Scientist: A tyrosine on a strand of the target, a low molecular weight protein-tyrosine phosphatase, lies against the binder's first helix, with charged residues nearby.

The target sequence is: MKRVLVLCTGNSCRSQIAEGYLRHFAGDAAEIYSAGIETHGVNPKAIEIMKRDGIDISGHTSNNVNEYTGIEFDYVITVCDNAKESCPYFPTNAVKLHYNFPDPAKAKGNDEEVMEQFREVREMIRKYAQNFVNENLKN

The starting minibinder, 66 residues long, is: DNPGFASAEARRLFFHRVRQIRRAAEVQGKAFFRRKIRELARHWVSIGLLTPERAAELVRELIAAQ

The two are predicted to dock like this:
């Protein structure tokens, strides 16, 4: 059983969406964790946008990475925008991966415009998660 | 079966999270386990994924099996 950690600053949007898709695609092939450095709960817009793709993440929790300091992960995926934020660090012997996703929580506009930006980032994360599972967890 | 859960999927997700908490508790300790299990059960009840009666049973069983 592989253990995967998805790490973001807040664990409210990008890492929560990634956890949802990774668990969906991986099934029993892996245990999927997500965490952040500063936790503020799961963003309701992330829950809504995942629901629109048939994935219920309403039961997810926002967790501080310090909770997991005893766990050996096979993969640690940091999901942040290097150009606009400091990416979190987690000391580990895991395979360390990084992918740049825009932060949809910083989206501007009316509700429809903001939700469209959530949808766009969701699709980026879905594609990444599907490829990751196929290449690393089911081979 | 999924008695007290909104769906089989909700039950699977709940116990997936319980497994994660138990693994973390191997380092963090029993007080951490009890706190996180109670938090999880309260959260599941608050969003309608688990009935209060079943949640109370599960919390007692999980803490006793600790």

What kind of evidence do we have?

Colleague: Every structure and binding outcome here is a computed prediction, and none comes from an assay. Each trial makes one substitution in the best design so far, the parent, and is compared with it.

Scientist: The first trial is W to F at position 44, in the binder's second helix, where tryptophan rests against target G59. What happens?

Colleague: It outperforms the start in silico and becomes the parent. F44 keeps the G59 contact, and binder H43 now also meets target T61. The smaller ring may fit this loop more comfortably.

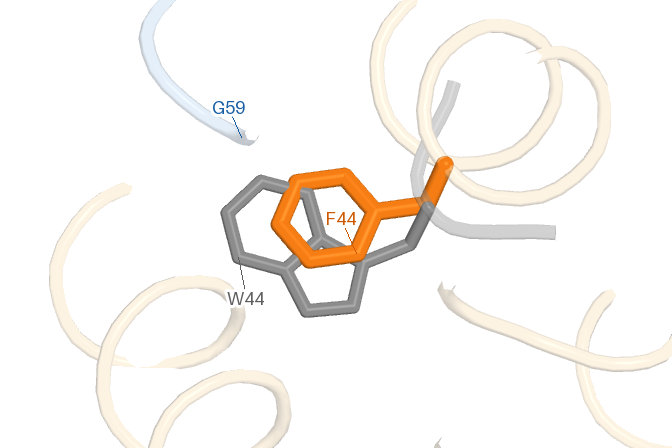
W to F at position 44 beside target G59, with the old side chain gray, the new one orange and target residues blue. Only one of the repeated predictions is pictured each time, with dashes for its possible hydrogen bonds; the description keeps to bonds found in a majority of the models.

Scientist: Binder R23, in the first helix, forms a salt bridge with target E31, hydrogen-bonds to Y33, and touches I71 and the like-charged R3. What about R to P at position 23?

Colleague: That is predicted to weaken binding. Proline retains only I71, and binder L13 loses target G59 and H60. The missing polar contacts probably matter, and proline may also distort the helix.

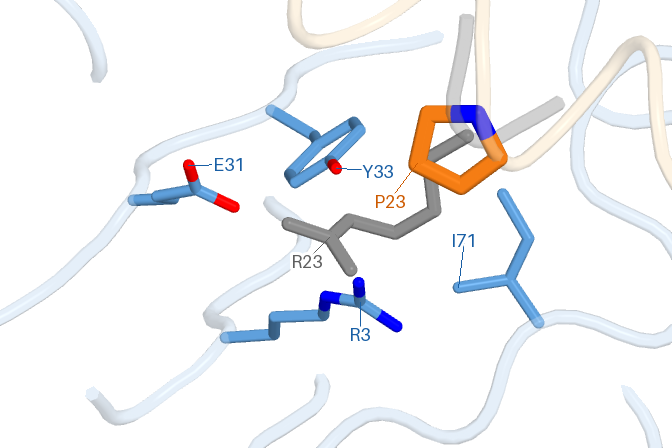
R to P at position 23, with target R3, E31, Y33 and I71.

Scientist: A turn earlier, binder Q20 hydrogen-bonds to the backbone of target I32 and lies against Y33. How does Q to E at position 20 fare?

Colleague: It underperforms badly in silico, and no reliable binding arrangement emerges. Glutamate has a similar shape but adds a charge and lacks the amide's hydrogen-bond donor, which the target backbone may need.

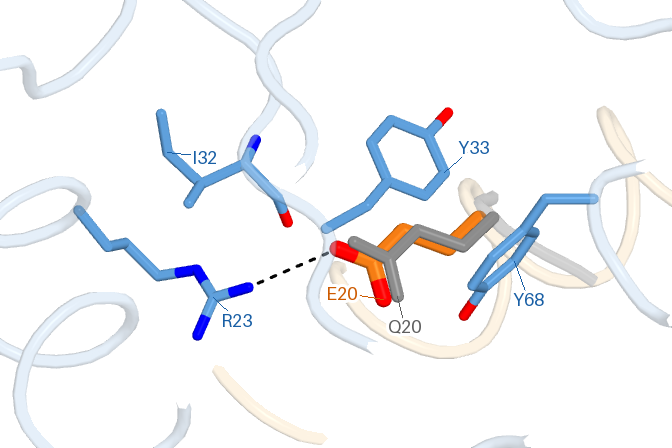
Q to E at position 20, with target R23, I32, Y33 and Y68.

Scientist: In the second helix, binder I47 sits against target S58. And I to L at position 47?

Colleague: Predicted binding is about the same, so the parent stays. Leucine only grazes S58 and G59, which suggests that looser packing is tolerated here.

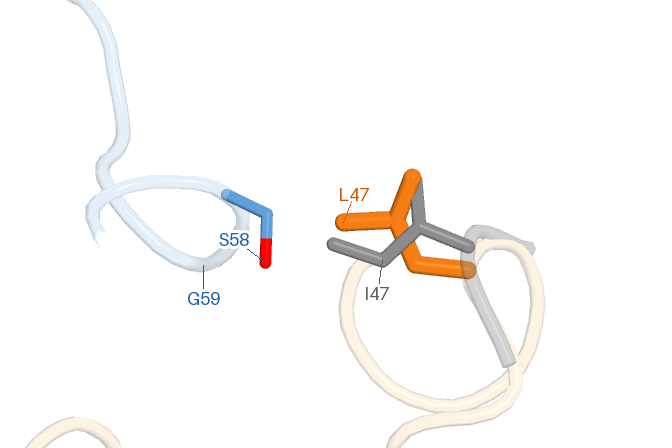
I to L at position 47, with target S58 and G59.

Scientist: What about Q to M at position 20, replacing the glutamine that meets target I32 and Y33?

Colleague: Binding is predicted to weaken greatly. Methionine keeps Y33 but loses the backbone bond. Binder R17 also gives up target N63, E67 and Y68 for a salt bridge with E19, close to the target's positive R23. Packing alone apparently cannot replace the amide.

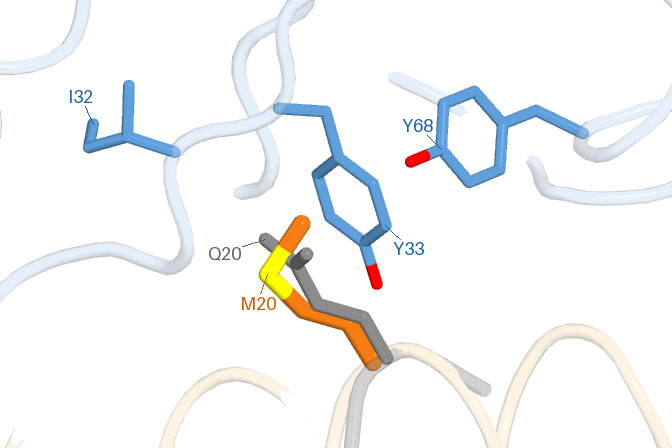
Q to M at position 20, with target I32, Y33 and Y68.

Scientist: And Q to F at position 20, with a ring where the amide meets that same strand?

Colleague: This underperforms the parent by a wide margin in silico, leaving the binder's placement uncertain. Phenylalanine cannot supply the hydrogen bond either, and its bulk may crowd the site.

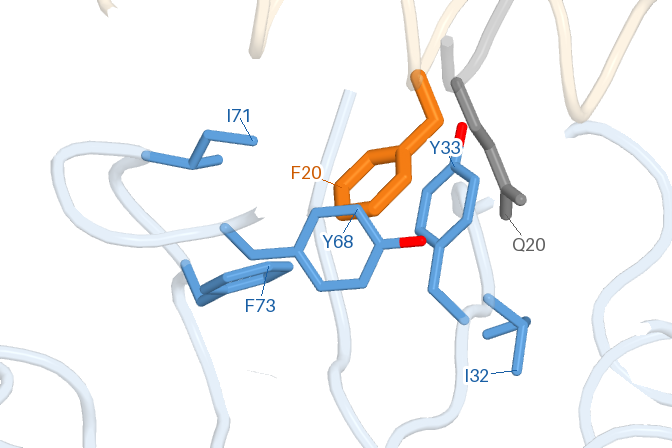
Q to F at position 20, with target I32, Y33, Y68, I71 and F73.

Scientist: Binder A24, in the first helix, just brushes target E67 and I71. What does A to E at position 24 do?

Colleague: It is predicted to weaken binding sharply. There is no dependable model of the complex, but a longer, negative side chain could be both cramped and repelled by E67.

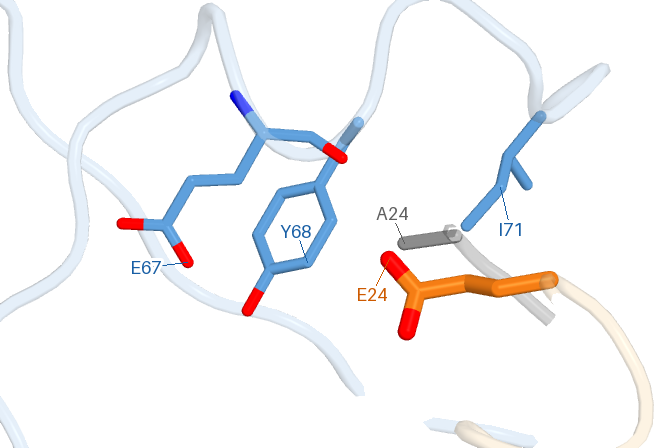
A to E at position 24, with target E67, Y68 and I71.

Scientist: On the same helix, binder R17 hydrogen-bonds to target T61, N63 and Y68 and pairs with the charge of E67. How about R to L at position 17?

Colleague: In silico it underperforms severely, with no clear docking position. Leucine offers neither charge nor hydrogen bonds, so it probably leaves this polar patch unsatisfied.

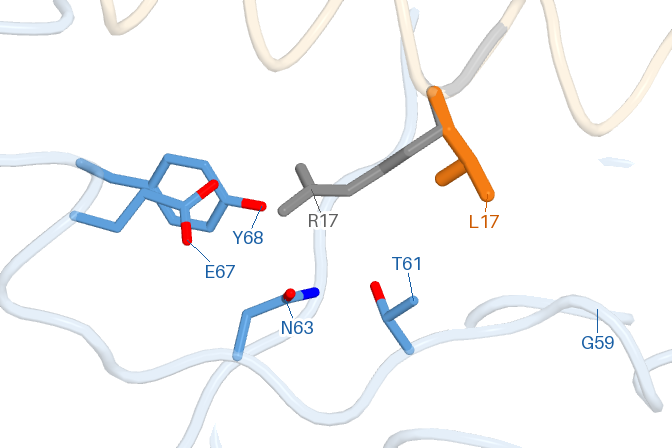
R to L at position 17, overlaid on the parent's pose, with target G59, T61, N63, E67 and Y68.

Scientist: R to E at position 23 replaces the binder arginine that contacts target R3, E31, Y33 and I71. What follows?

Colleague: Much weaker binding is predicted, and the binder cannot be placed with confidence. Glutamate might suit target R3, but turning the E31 salt bridge into repulsion likely outweighs that.

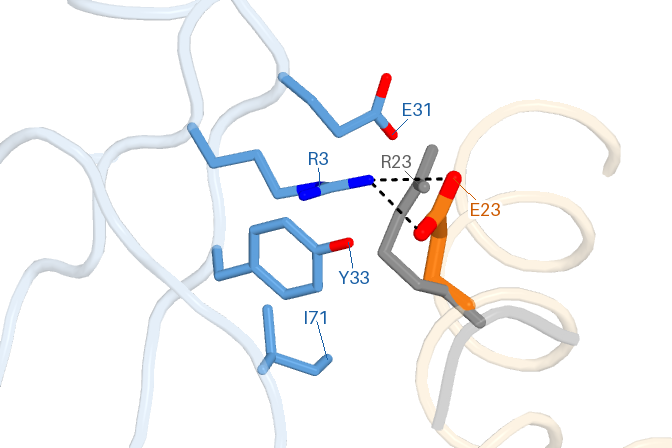
R to E at position 23, with target R3, E31, Y33 and I71.

Scientist: What about I to V at position 47, where isoleucine touches target S58?

Colleague: This is predicted to strengthen binding, and V47 joins F44 in the parent. Valine keeps S58, binder L13 gains contact with target R23, and binder R17 loses its bond to target T61. A shorter branched side chain may let the helices settle differently, though the contacts give no clear explanation.

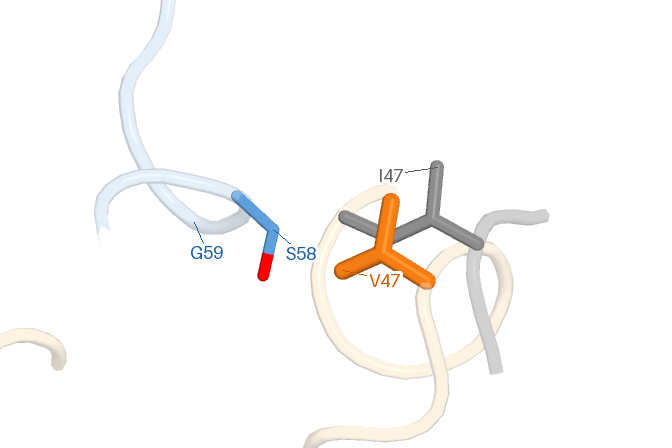
I to V at position 47, with target S58 and G59.

Scientist: Binder A24 now lightly touches target E67, Y68 and I71. How does A to D at position 24 compare?

Colleague: It underperforms heavily in silico and yields no trustworthy complex. Aspartate is shorter than glutamate, yet an acid of either length seems to fit poorly beside E67 and the nonpolar I71.

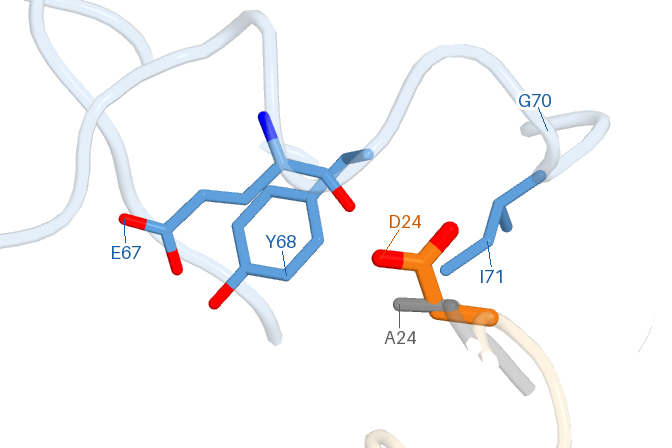
A to D at position 24, with target E67, Y68, G70 and I71.

Scientist: From the second helix, binder K36 makes a salt bridge with target E67. What of K to N at position 36?

Colleague: The substitution is predicted to weaken binding a great deal. Asparagine hardly reaches E67, and binder L13 loses target R23. Lysine's length and positive charge probably both count.

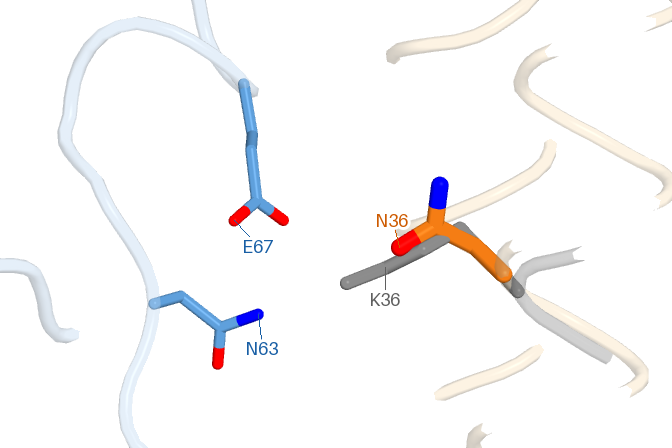
K to N at position 36, with target N63 and E67.

Scientist: Binder L13, in the first helix, nestles against target R23, G59 and H60. And L to I at position 13?

Colleague: The two are roughly level in silico, so leucine stays. Isoleucine keeps only target R23, while binder R17 regains its bond to target T61. Those shifts may offset each other.

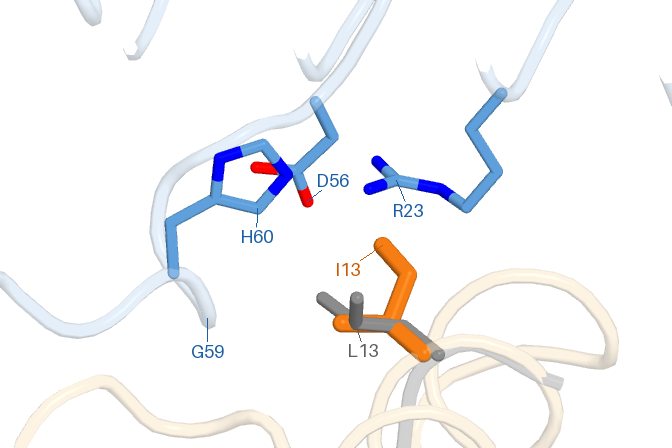
L to I at position 13, with target R23, D56, G59 and H60.

Scientist: Binder F44 lies over target G59. What happens with F to D at position 44?

Colleague: The variant greatly underperforms in silico. Aspartate scarcely meets G59, and binder L13 loses target H60. Glycine leaves the loop's backbone exposed, and an aromatic ring likely covers it better than a small charged group.

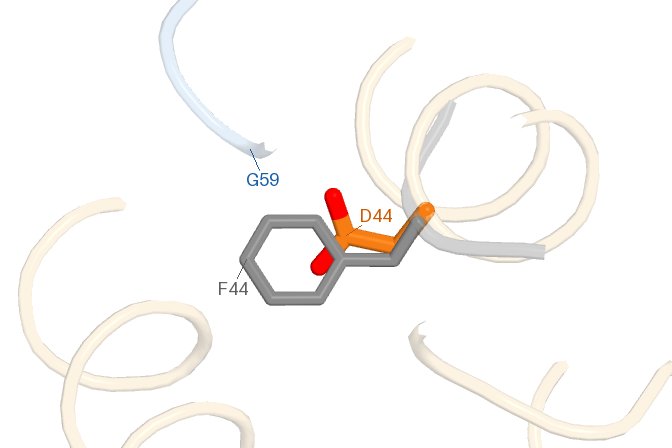
F to D at position 44, with target G59.

Scientist: Next door, binder H43 hydrogen-bonds to the backbone of target S58 and H60 and touches G59 and T61. What does H to T at position 43 do?

Colleague: It is predicted to weaken binding. Threonine keeps the packing but not the backbone bonds, possibly because it is too short. Elsewhere, binder L13, H16 and R19 lose links to target H60, I32 and E31, respectively. New contacts from binder A24 to target Y68 and binder K36 to target N63 apparently do not compensate.

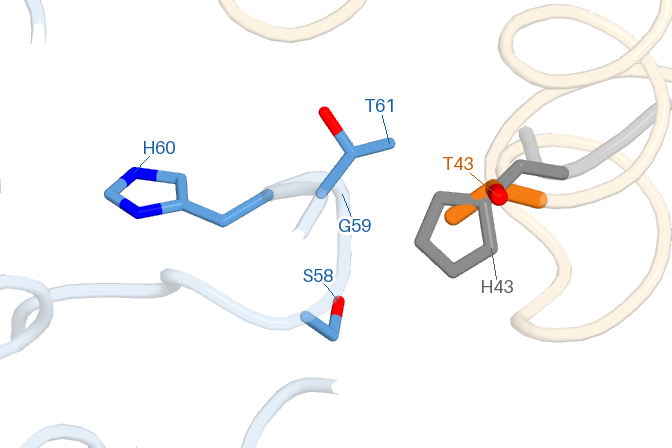
H to T at position 43, with target S58, G59, H60 and T61.

Scientist: In this parent, binder R17 hydrogen-bonds to target N63 and Y68. How does R to K at position 17 fare?

Colleague: It outperforms the parent in silico and is carried forward. Lysine trades those bonds for a salt bridge with target E19. Taken with the leucine result, this suggests that positive charge matters more here than arginine's particular hydrogen bonds.

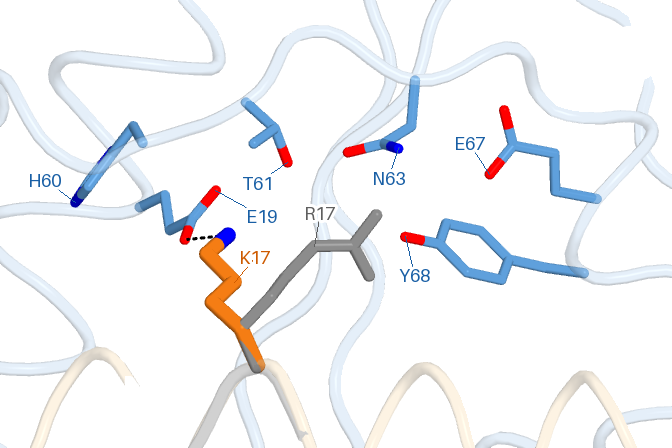
R to K at position 17, with target E19, H60, T61, N63, E67 and Y68.

Scientist: Binder H16, in the first helix, touches target R23 and E31 and hydrogen-bonds to the I32 backbone. What about H to D at position 16?

Colleague: Binding is predicted to strengthen, and the substitution is kept. Aspartate gives up E31 and I32 but stays against target R23 and adds a salt bridge to it. That charge pairing is probably worth more than the lost contacts.

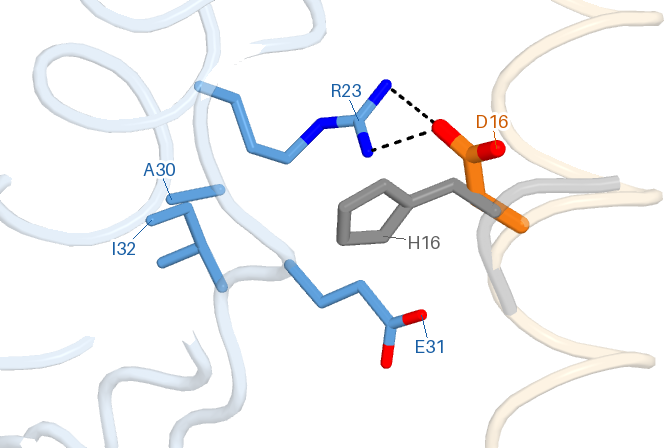
H to D at position 16, with target R23, A30, E31 and I32.

Scientist: Which design is best overall?

Colleague: The one carrying D16, K17, F44 and V47. It far outperforms the start in silico, and its interface is modelled with confidence.

Its sequence is: DNPGFASAEARRLFFDKVRQIRRAAEVQGKAFFRRKIRELARHFVSVGLLTPERAAELVRELIAAQ

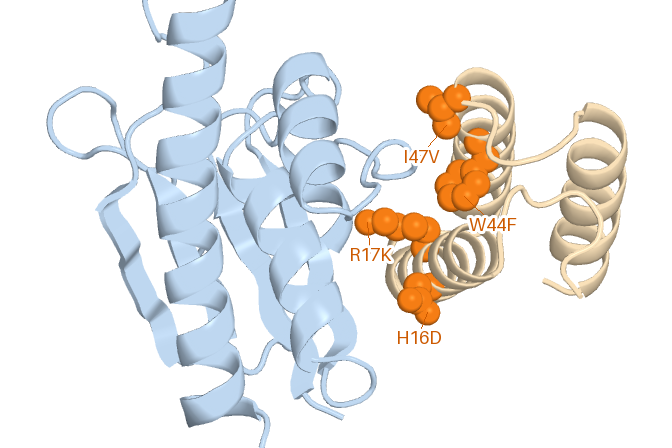
The whole final complex, with the target pale blue, the binder pale orange and side chains that differ from the start as orange spheres.

Scientist: So what does this target want from a binder?

Colleague: The predictions favor matched charges: binder D16 with target R23, binder K17 with target E19, binder R23 with target E31, and binder K36 with target E67. They also favor side chains that hydrogen-bond to the target's backbone, with glutamine at position 20 reaching I32 and histidine at position 43 reaching S58 and H60.

Over the target loop from S58 to H60, they prefer nonpolar packing of moderate size. On the binder, that means phenylalanine rather than tryptophan at 44, valine rather than isoleucine or leucine at 47, and either leucine or isoleucine at 13. Binder Q28 and F32 also contact the target, at N66 and E67, but no trial tests them.

The predictions argue against acids at binder positions 20, 23, 24 and 44, hydrophobic replacements at 17 and 20, proline at 23, and short neutral residues at 36 and 43. Charge appears to help according to its neighbours: aspartate is favored at 16, facing a target arginine, while alanine is preferred at 24, beside a target glutamate.